A binder for this site had to satisfy a chemically mixed surface, where exposed aromatic and aliphatic side chains lay among charges, hydroxyls and the backbone groups of loops. The problem was to cover the nonpolar parts while finding partners for the polar groups buried along with them. The target was a B3 domain-containing protein from Senna tora, and the binder an 82-residue minibinder. All structures and binding effects described here were inferred by computation rather than observed.

Target sequence: MGEANAGRTEPLLLPWEMKRKIQDEMGGFEIKLLLEKQLFPTDLCSKHNRFSIPINKISKEFLREEEKKVLETRSGDGNKLGGIRVKIVDPCLREYDSLLEKWAITSPIYNLTHQWISVVQDNQFQCDDAVQLWSFRVPHDELCFALVVPLRSSDPSDCI

Starting binder: MSVYEEIAEYFGLTKKQLKELKKEIKSPFPLFKAELKGGDKLIIFYQDEIDEVDLAYYGKKELDKKKVKRLLKKLKKEWKKR

The two are predicted to dock like this:
């Protein structure tokens, strides 16, 4: 039993339906809370179509060394070096195929750069909405992400 | 030489890409993407977390970080003038 409930309860903050989706349906493991952020205007912009992940605000290591190497190399047309294909599970348990990229020289960030505007639209995200980004792995050690809206019910009837 | 021409020379932008960059910096939230010769990619973009114009490059060129940061500061000044 931990002395501080918040630090020891992070895995338990994941909504039950999301945990079941990840663990039972997708075979997910290594589930980690990486980041809590408020959405920026460019996270909501269809022109940008990306979710930014500031590297200096990520609380846990979530990448394999070989994945870090891929992210440092030349990006191709979605299937080439310089990006990692990932799945995103949204708050309503929908799955999206996305691409994780590393951007920026001044303040390095990761970006999820494919299908993000669909996630925004399907969840009716607004500026300043807070979201949690969780990472997990599925067989064969493939990286995935889950999005959780704090205080949002995981009841499917609350979904669009 | 303008900052746009310095960037175009340093990364090897075409005249069309240079014109596109100039247009994009007039946007409140710039996003300029260029595919360069050899399949390299250059992205110049607004980064919300730091309220800056920043740059991503995927390619074979070894970047001089001091030079690139200087160019980005000049580019931010152009962005602020819009």

Each mutant carried its swaps on the current lead, the best binder up to that point, and was compared with it.

Ile43Glu altered a residue in the binder's second strand that rested against the target's Trp103. The mutant was predicted to underperform the starting design, which remained the lead. The glutamate hardly reached the indole, so the swap probably traded a useful nonpolar contact for a poorly accommodated charge.

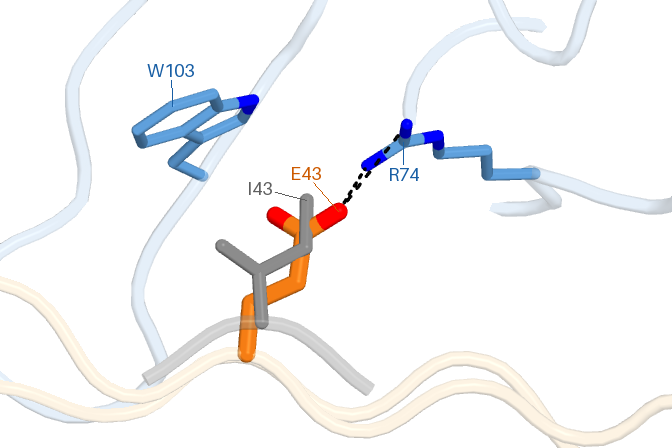
Ile43Glu near the target's Arg74 and Trp103, with the old side chain in gray, the new one in orange and target residues in blue. Each close-up shows one of several predicted models, with close polar atoms joined by dashes; the text follows the consensus of the predictions, so the two can differ.

Gly38Glu changed a loop residue with no persistent target contact. It appeared inconsequential for predicted binding and was not kept. The glutamate likewise found no partner.

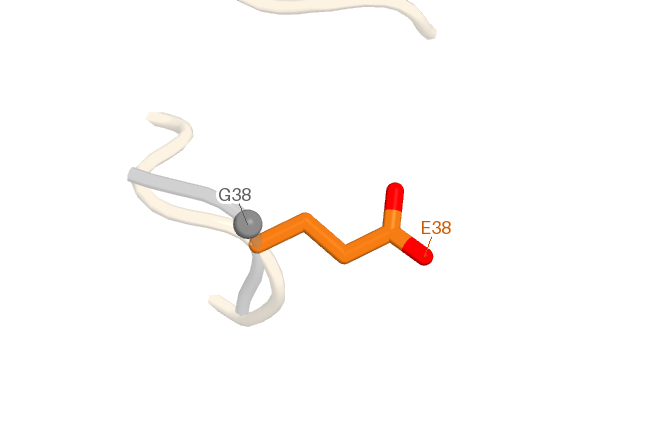
Gly38Glu, with no target residue near enough to draw.

Glu49Tyr replaced a loop residue that formed a salt bridge with the target's Lys37, hydrogen-bonded to Ser52 and lay against Phe40 and Pro54. The swap made a better predicted binder, which became the lead. Tyrosine hydrogen-bonded to Lys37 and contacted Phe40, Ser52, Pro54, Lys57 and Ile109, although the binder's Leu31 lost touch with the target's Trp103. The ring presumably covered this partly nonpolar patch well enough to outweigh the lost salt bridge.

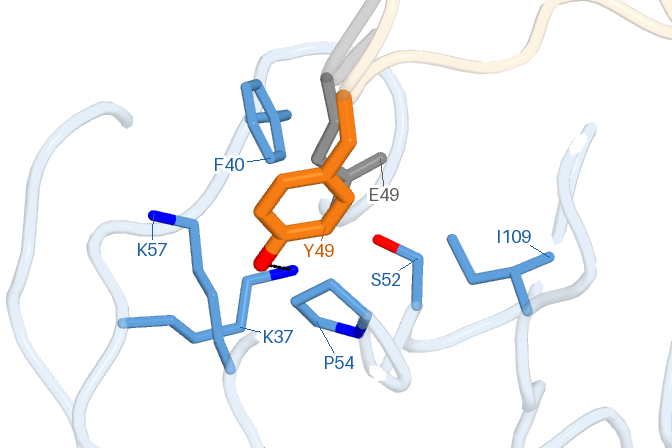
Glu49Tyr among the target's Lys37, Phe40, Ser52, Pro54, Lys57 and Ile109.

Glu52Gly removed a third-strand side chain that had no regular partner on the target. The mutant matched the current lead in predicted binding and was set aside. Glycine made no contact either, and the gains and losses elsewhere had no evident net effect.

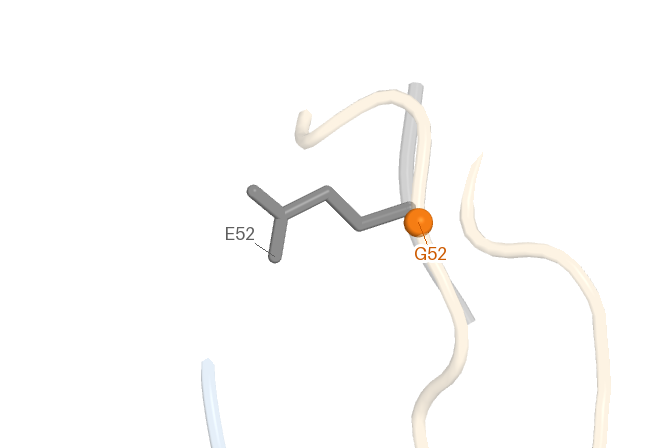
Glu52Gly, too distant from the target for any of its residues to be shown.

Lys69Met, in the third helix, exchanged a residue lying against the target's Thr106. It appeared neutral for computed binding, and lysine stayed. Methionine preserved the contact, suggesting that it needed an aliphatic chain but no charge.

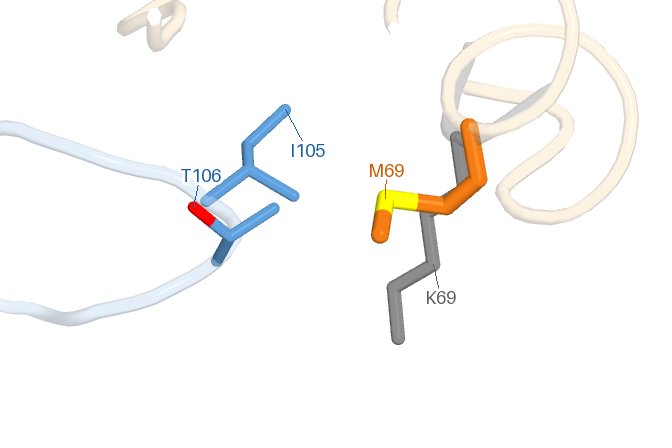
Lys69Met beside the target's Ile105 and Thr106.

Asp54Leu and Lys60Gln were introduced together. Asp54, in the third strand, touched the target's Ala104 and hydrogen-bonded to Thr106 and the Ser107 backbone, while the loop residue Lys60 shared a backbone hydrogen bond with the target's Gly78. The pair made a far poorer predicted binder and was discarded. The mutant could not be placed reliably on the target, leaving its contacts unknown. Leucine's inability to accept the aspartate's hydrogen bonds was a plausible cause, but neither swap was tested alone.

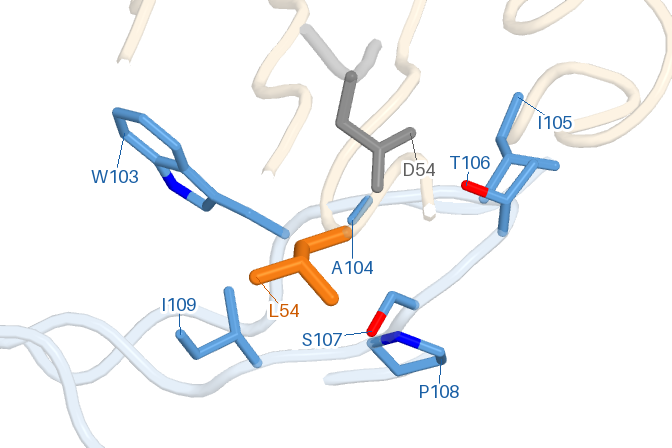
Asp54Leu, overlaid on the earlier design's pose, beside the target's loop from Trp103 to Ile109.

Lys41Arg and Gln47Asn both fell in the second strand. Lys41 grazed the target's Leu81, and Gln47 hydrogen-bonded to the Ser107 backbone and leaned on Ile109. This mutant was predicted to outbind the current lead and replaced it. Arginine formed a salt bridge with the target's Glu101, while the shorter asparagine kept the hydrogen bond but left Ile109. The binder's Phe45 now reached that isoleucine, and its Leu31 and Lys33 met the target's Trp103. Either the ion pair or the repacking could have helped, and the swaps' contributions could not be separated.

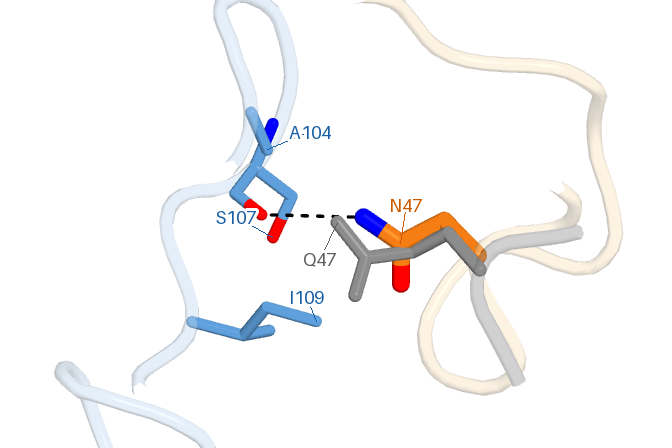
Gln47Asn near the target's Ala104, Ser107 and Ile109.

Glu24Tyr and Phe45Met changed a second-helix residue paired with the target's Lys47 and a second-strand ring spanning Trp103, Ala104 and Ile109. Together they appeared highly detrimental to predicted binding and were rejected. Tyrosine made no lasting contact, methionine retained only Trp103, and the binder's Leu31 and Lys33 lost that tryptophan. The missing salt bridge, the thinner nonpolar cover or both may have been responsible.

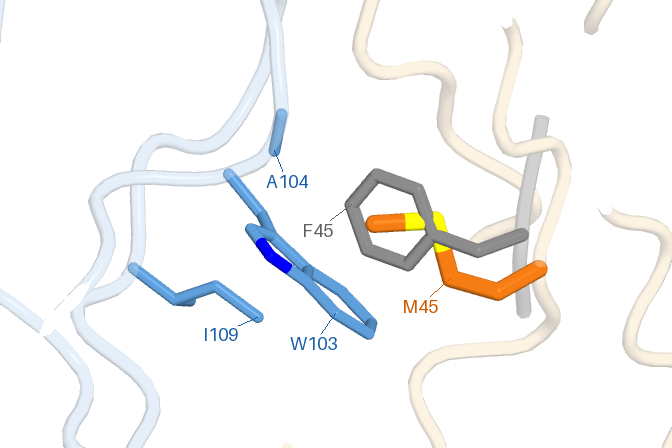
Phe45Met with the target's Trp103, Ala104 and Ile109.

Arg41Gln and Asp54Glu altered the partner of the target's Glu101 and the aspartate that gripped its Thr106 and Ser107. Relative to the current lead, they made a poorer predicted binder and were dropped. Glutamine formed no salt bridge and only brushed Leu81. Glutamate still hydrogen-bonded to Thr106 and Ser107, though no longer to the Thr106 backbone, and the binder's Ile50 lost contact with both. The longer acid may have fitted the loop less well, but the lost ion pair could equally have explained the decline.

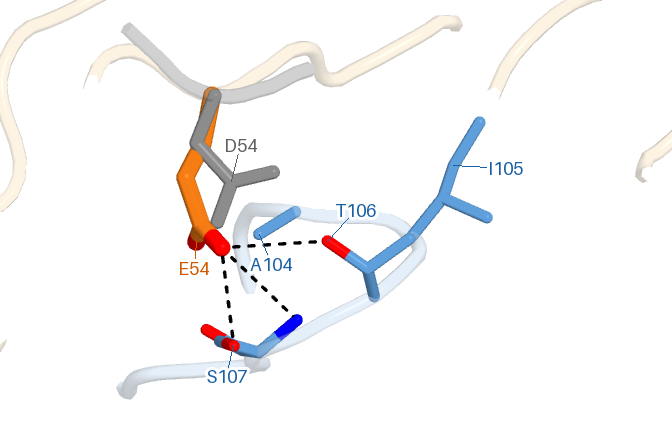
Asp54Glu against the target's Ala104, Ile105, Thr106 and Ser107.

Phe29Gln replaced a loop residue that rested on the target's Thr42 and used its backbone to hydrogen-bond with His48. The mutant was computed to match the current lead and was not adopted. Glutamine kept both interactions, which apparently did not require a ring.

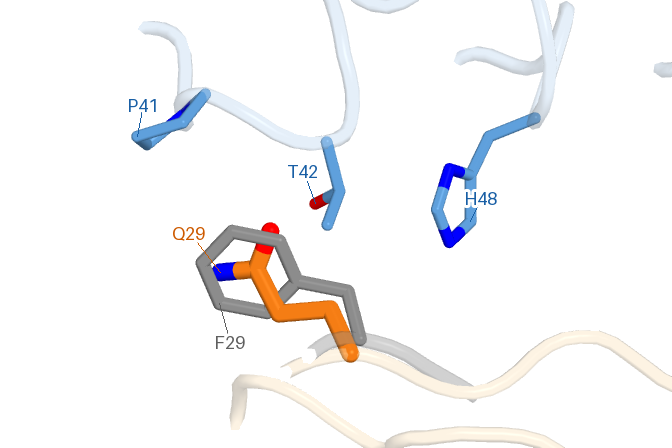
Phe29Gln near the target's Pro41, Thr42 and His48.

Tyr58Phe removed the hydroxyl from a third-strand residue that lay against the target's Arg74 and hydrogen-bonded to the Lys102 backbone. It appeared beneficial to predicted binding and was carried forward. The ring gave up both contacts and settled on Trp103. Freed from placing a hydroxyl, it probably gained more from aromatic packing than the hydrogen bond had provided.

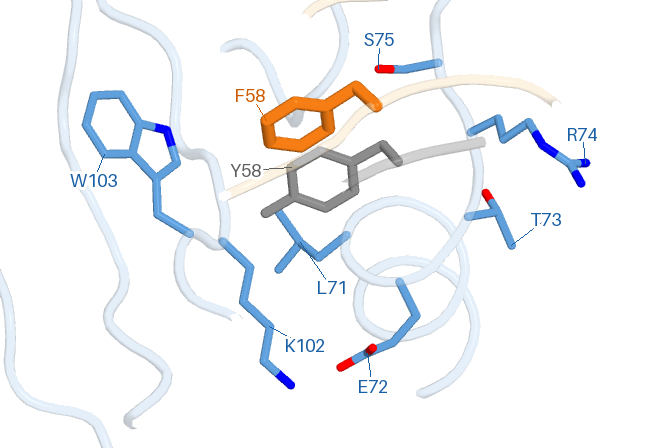
Tyr58Phe beside the target's Leu71 to Ser75, Lys102 and Trp103.

Phe29Tyr added a hydroxyl to the loop residue contacting the target's Thr42 and His48. It gave an equivalent predicted binder, and phenylalanine remained. The contacts were unchanged, as with glutamine, consistent with a position whose hydrogen bond came from the main chain.

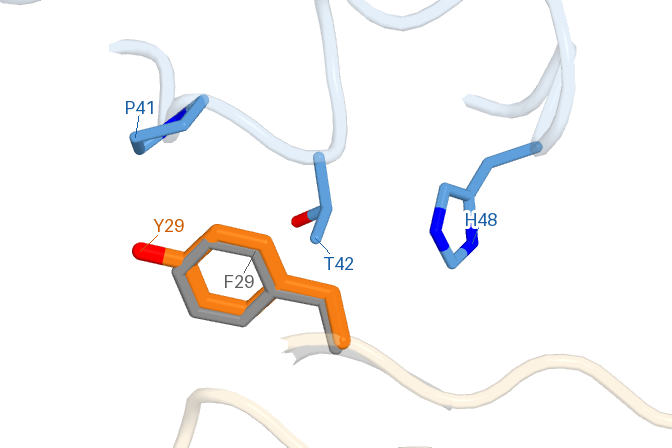
Phe29Tyr with the target's Pro41, Thr42 and His48.

Val68Leu lengthened a third-helix side chain that touched the target's Ile105. The mutant was predicted to outbind the current lead and succeeded it. Leucine kept the same partner, and the binder's Phe29 gained contact with the target's Pro41. A snugger fit against Ile105 was plausible, although the contacts alone did not establish it.

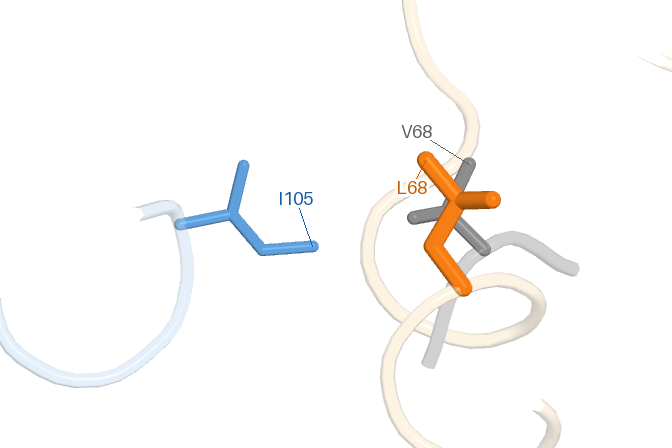
Val68Leu against the target's Ile105.

Leu68Trp further enlarged this neighbor of the target's Ile105. The swap appeared detrimental to computed binding, so leucine was retained. Despite its size, tryptophan scarcely touched Ile105, suggesting that the rigid indole could not occupy the space that suited leucine.

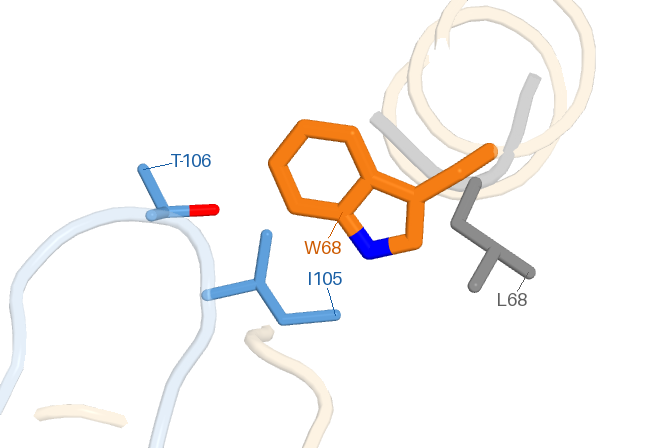
Leu68Trp near the target's Ile105 and Thr106.

Ala56Arg replaced a third-strand methyl group lying against the target's Trp103. It made a far poorer predicted binder and was discarded. Arginine still touched the tryptophan and added a hydrogen bond to the Lys102 backbone, but the binder's Phe58 lost the target's Trp103 and its Arg41 lost Leu81. The long, charged chain probably crowded a closely packed region.

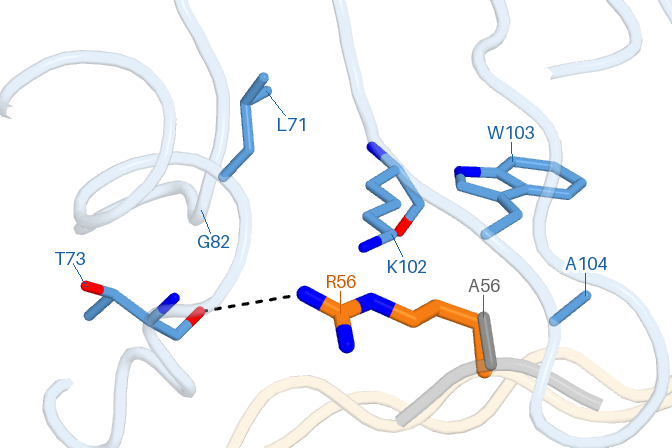
Ala56Arg among the target's Leu71, Thr73, Gly82, Lys102, Trp103 and Ala104.

Tyr57Phe and Leu72His altered a third-strand residue that skimmed the target's Arg74 and a third-helix residue that skimmed Thr106. The mutant was predicted to underperform the current lead and was not kept. Phenylalanine remained peripheral, while histidine met Thr106 and hydrogen-bonded to it. However, the binder's Ile50 lost that threonine, and its Phe29 and Arg41 lost the target's Pro41 and Leu81. These losses may have outweighed the new bond, but neither swap could be singled out.

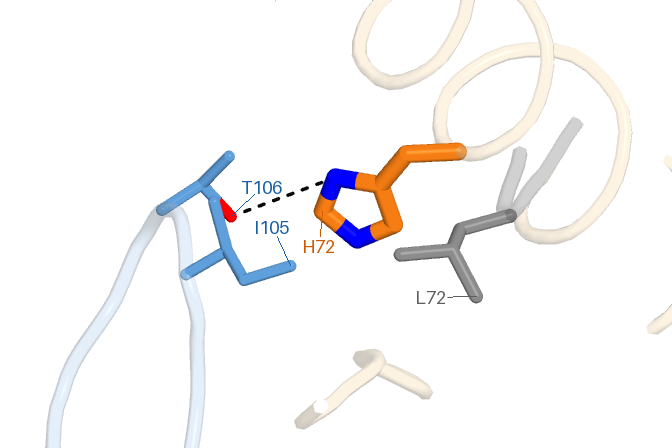
Leu72His beside the target's Ile105 and Thr106.

The best design overall combined Lys41Arg, Gln47Asn, Glu49Tyr, Tyr58Phe and Val68Leu. It was predicted to bind far better than the starting design, with a confidently modelled interface.

Final binder: MSVYEEIAEYFGLTKKQLKELKKEIKSPFPLFKAELKGGDRLIIFYNDYIDEVDLAYFGKKELDKKKLKRLLKKLKKEWKKR

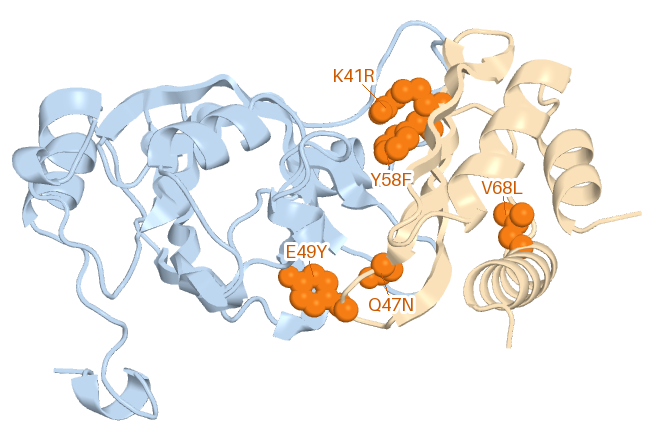
The final complex, with the target in pale blue, the binder in pale orange and side chains differing from the start as orange spheres.

The predictions favored a nonpolar cradle for the target's Trp103, built from the binder's Leu31, Ile43, Phe45, a small Ala56 and phenylalanine rather than tyrosine at 58. They also preferred tyrosine at binder position 49, over the target's Phe40 and Pro54, and a medium-sized leucine at 68, against its Ile105.

The favored polar arrangement had the binder's Asp54, Asn47 and Leu55 backbone hydrogen-bonding to the target's loop from Ile105 to Ser107. Binder residues Glu24, Arg41 and Asp48 paired with the target's Lys47, Glu101 and Arg50, respectively. Support for these individual side chains was less direct, since they had been changed only in combination or not at all. Binder positions 29, 38, 52 and 69 tolerated the swaps tried. The predictions argued against charge at 43, a long charged chain at 56, excess bulk at 68 and, more tentatively, replacing Asp54 or adding hydrogen bonds at the expense of existing packing.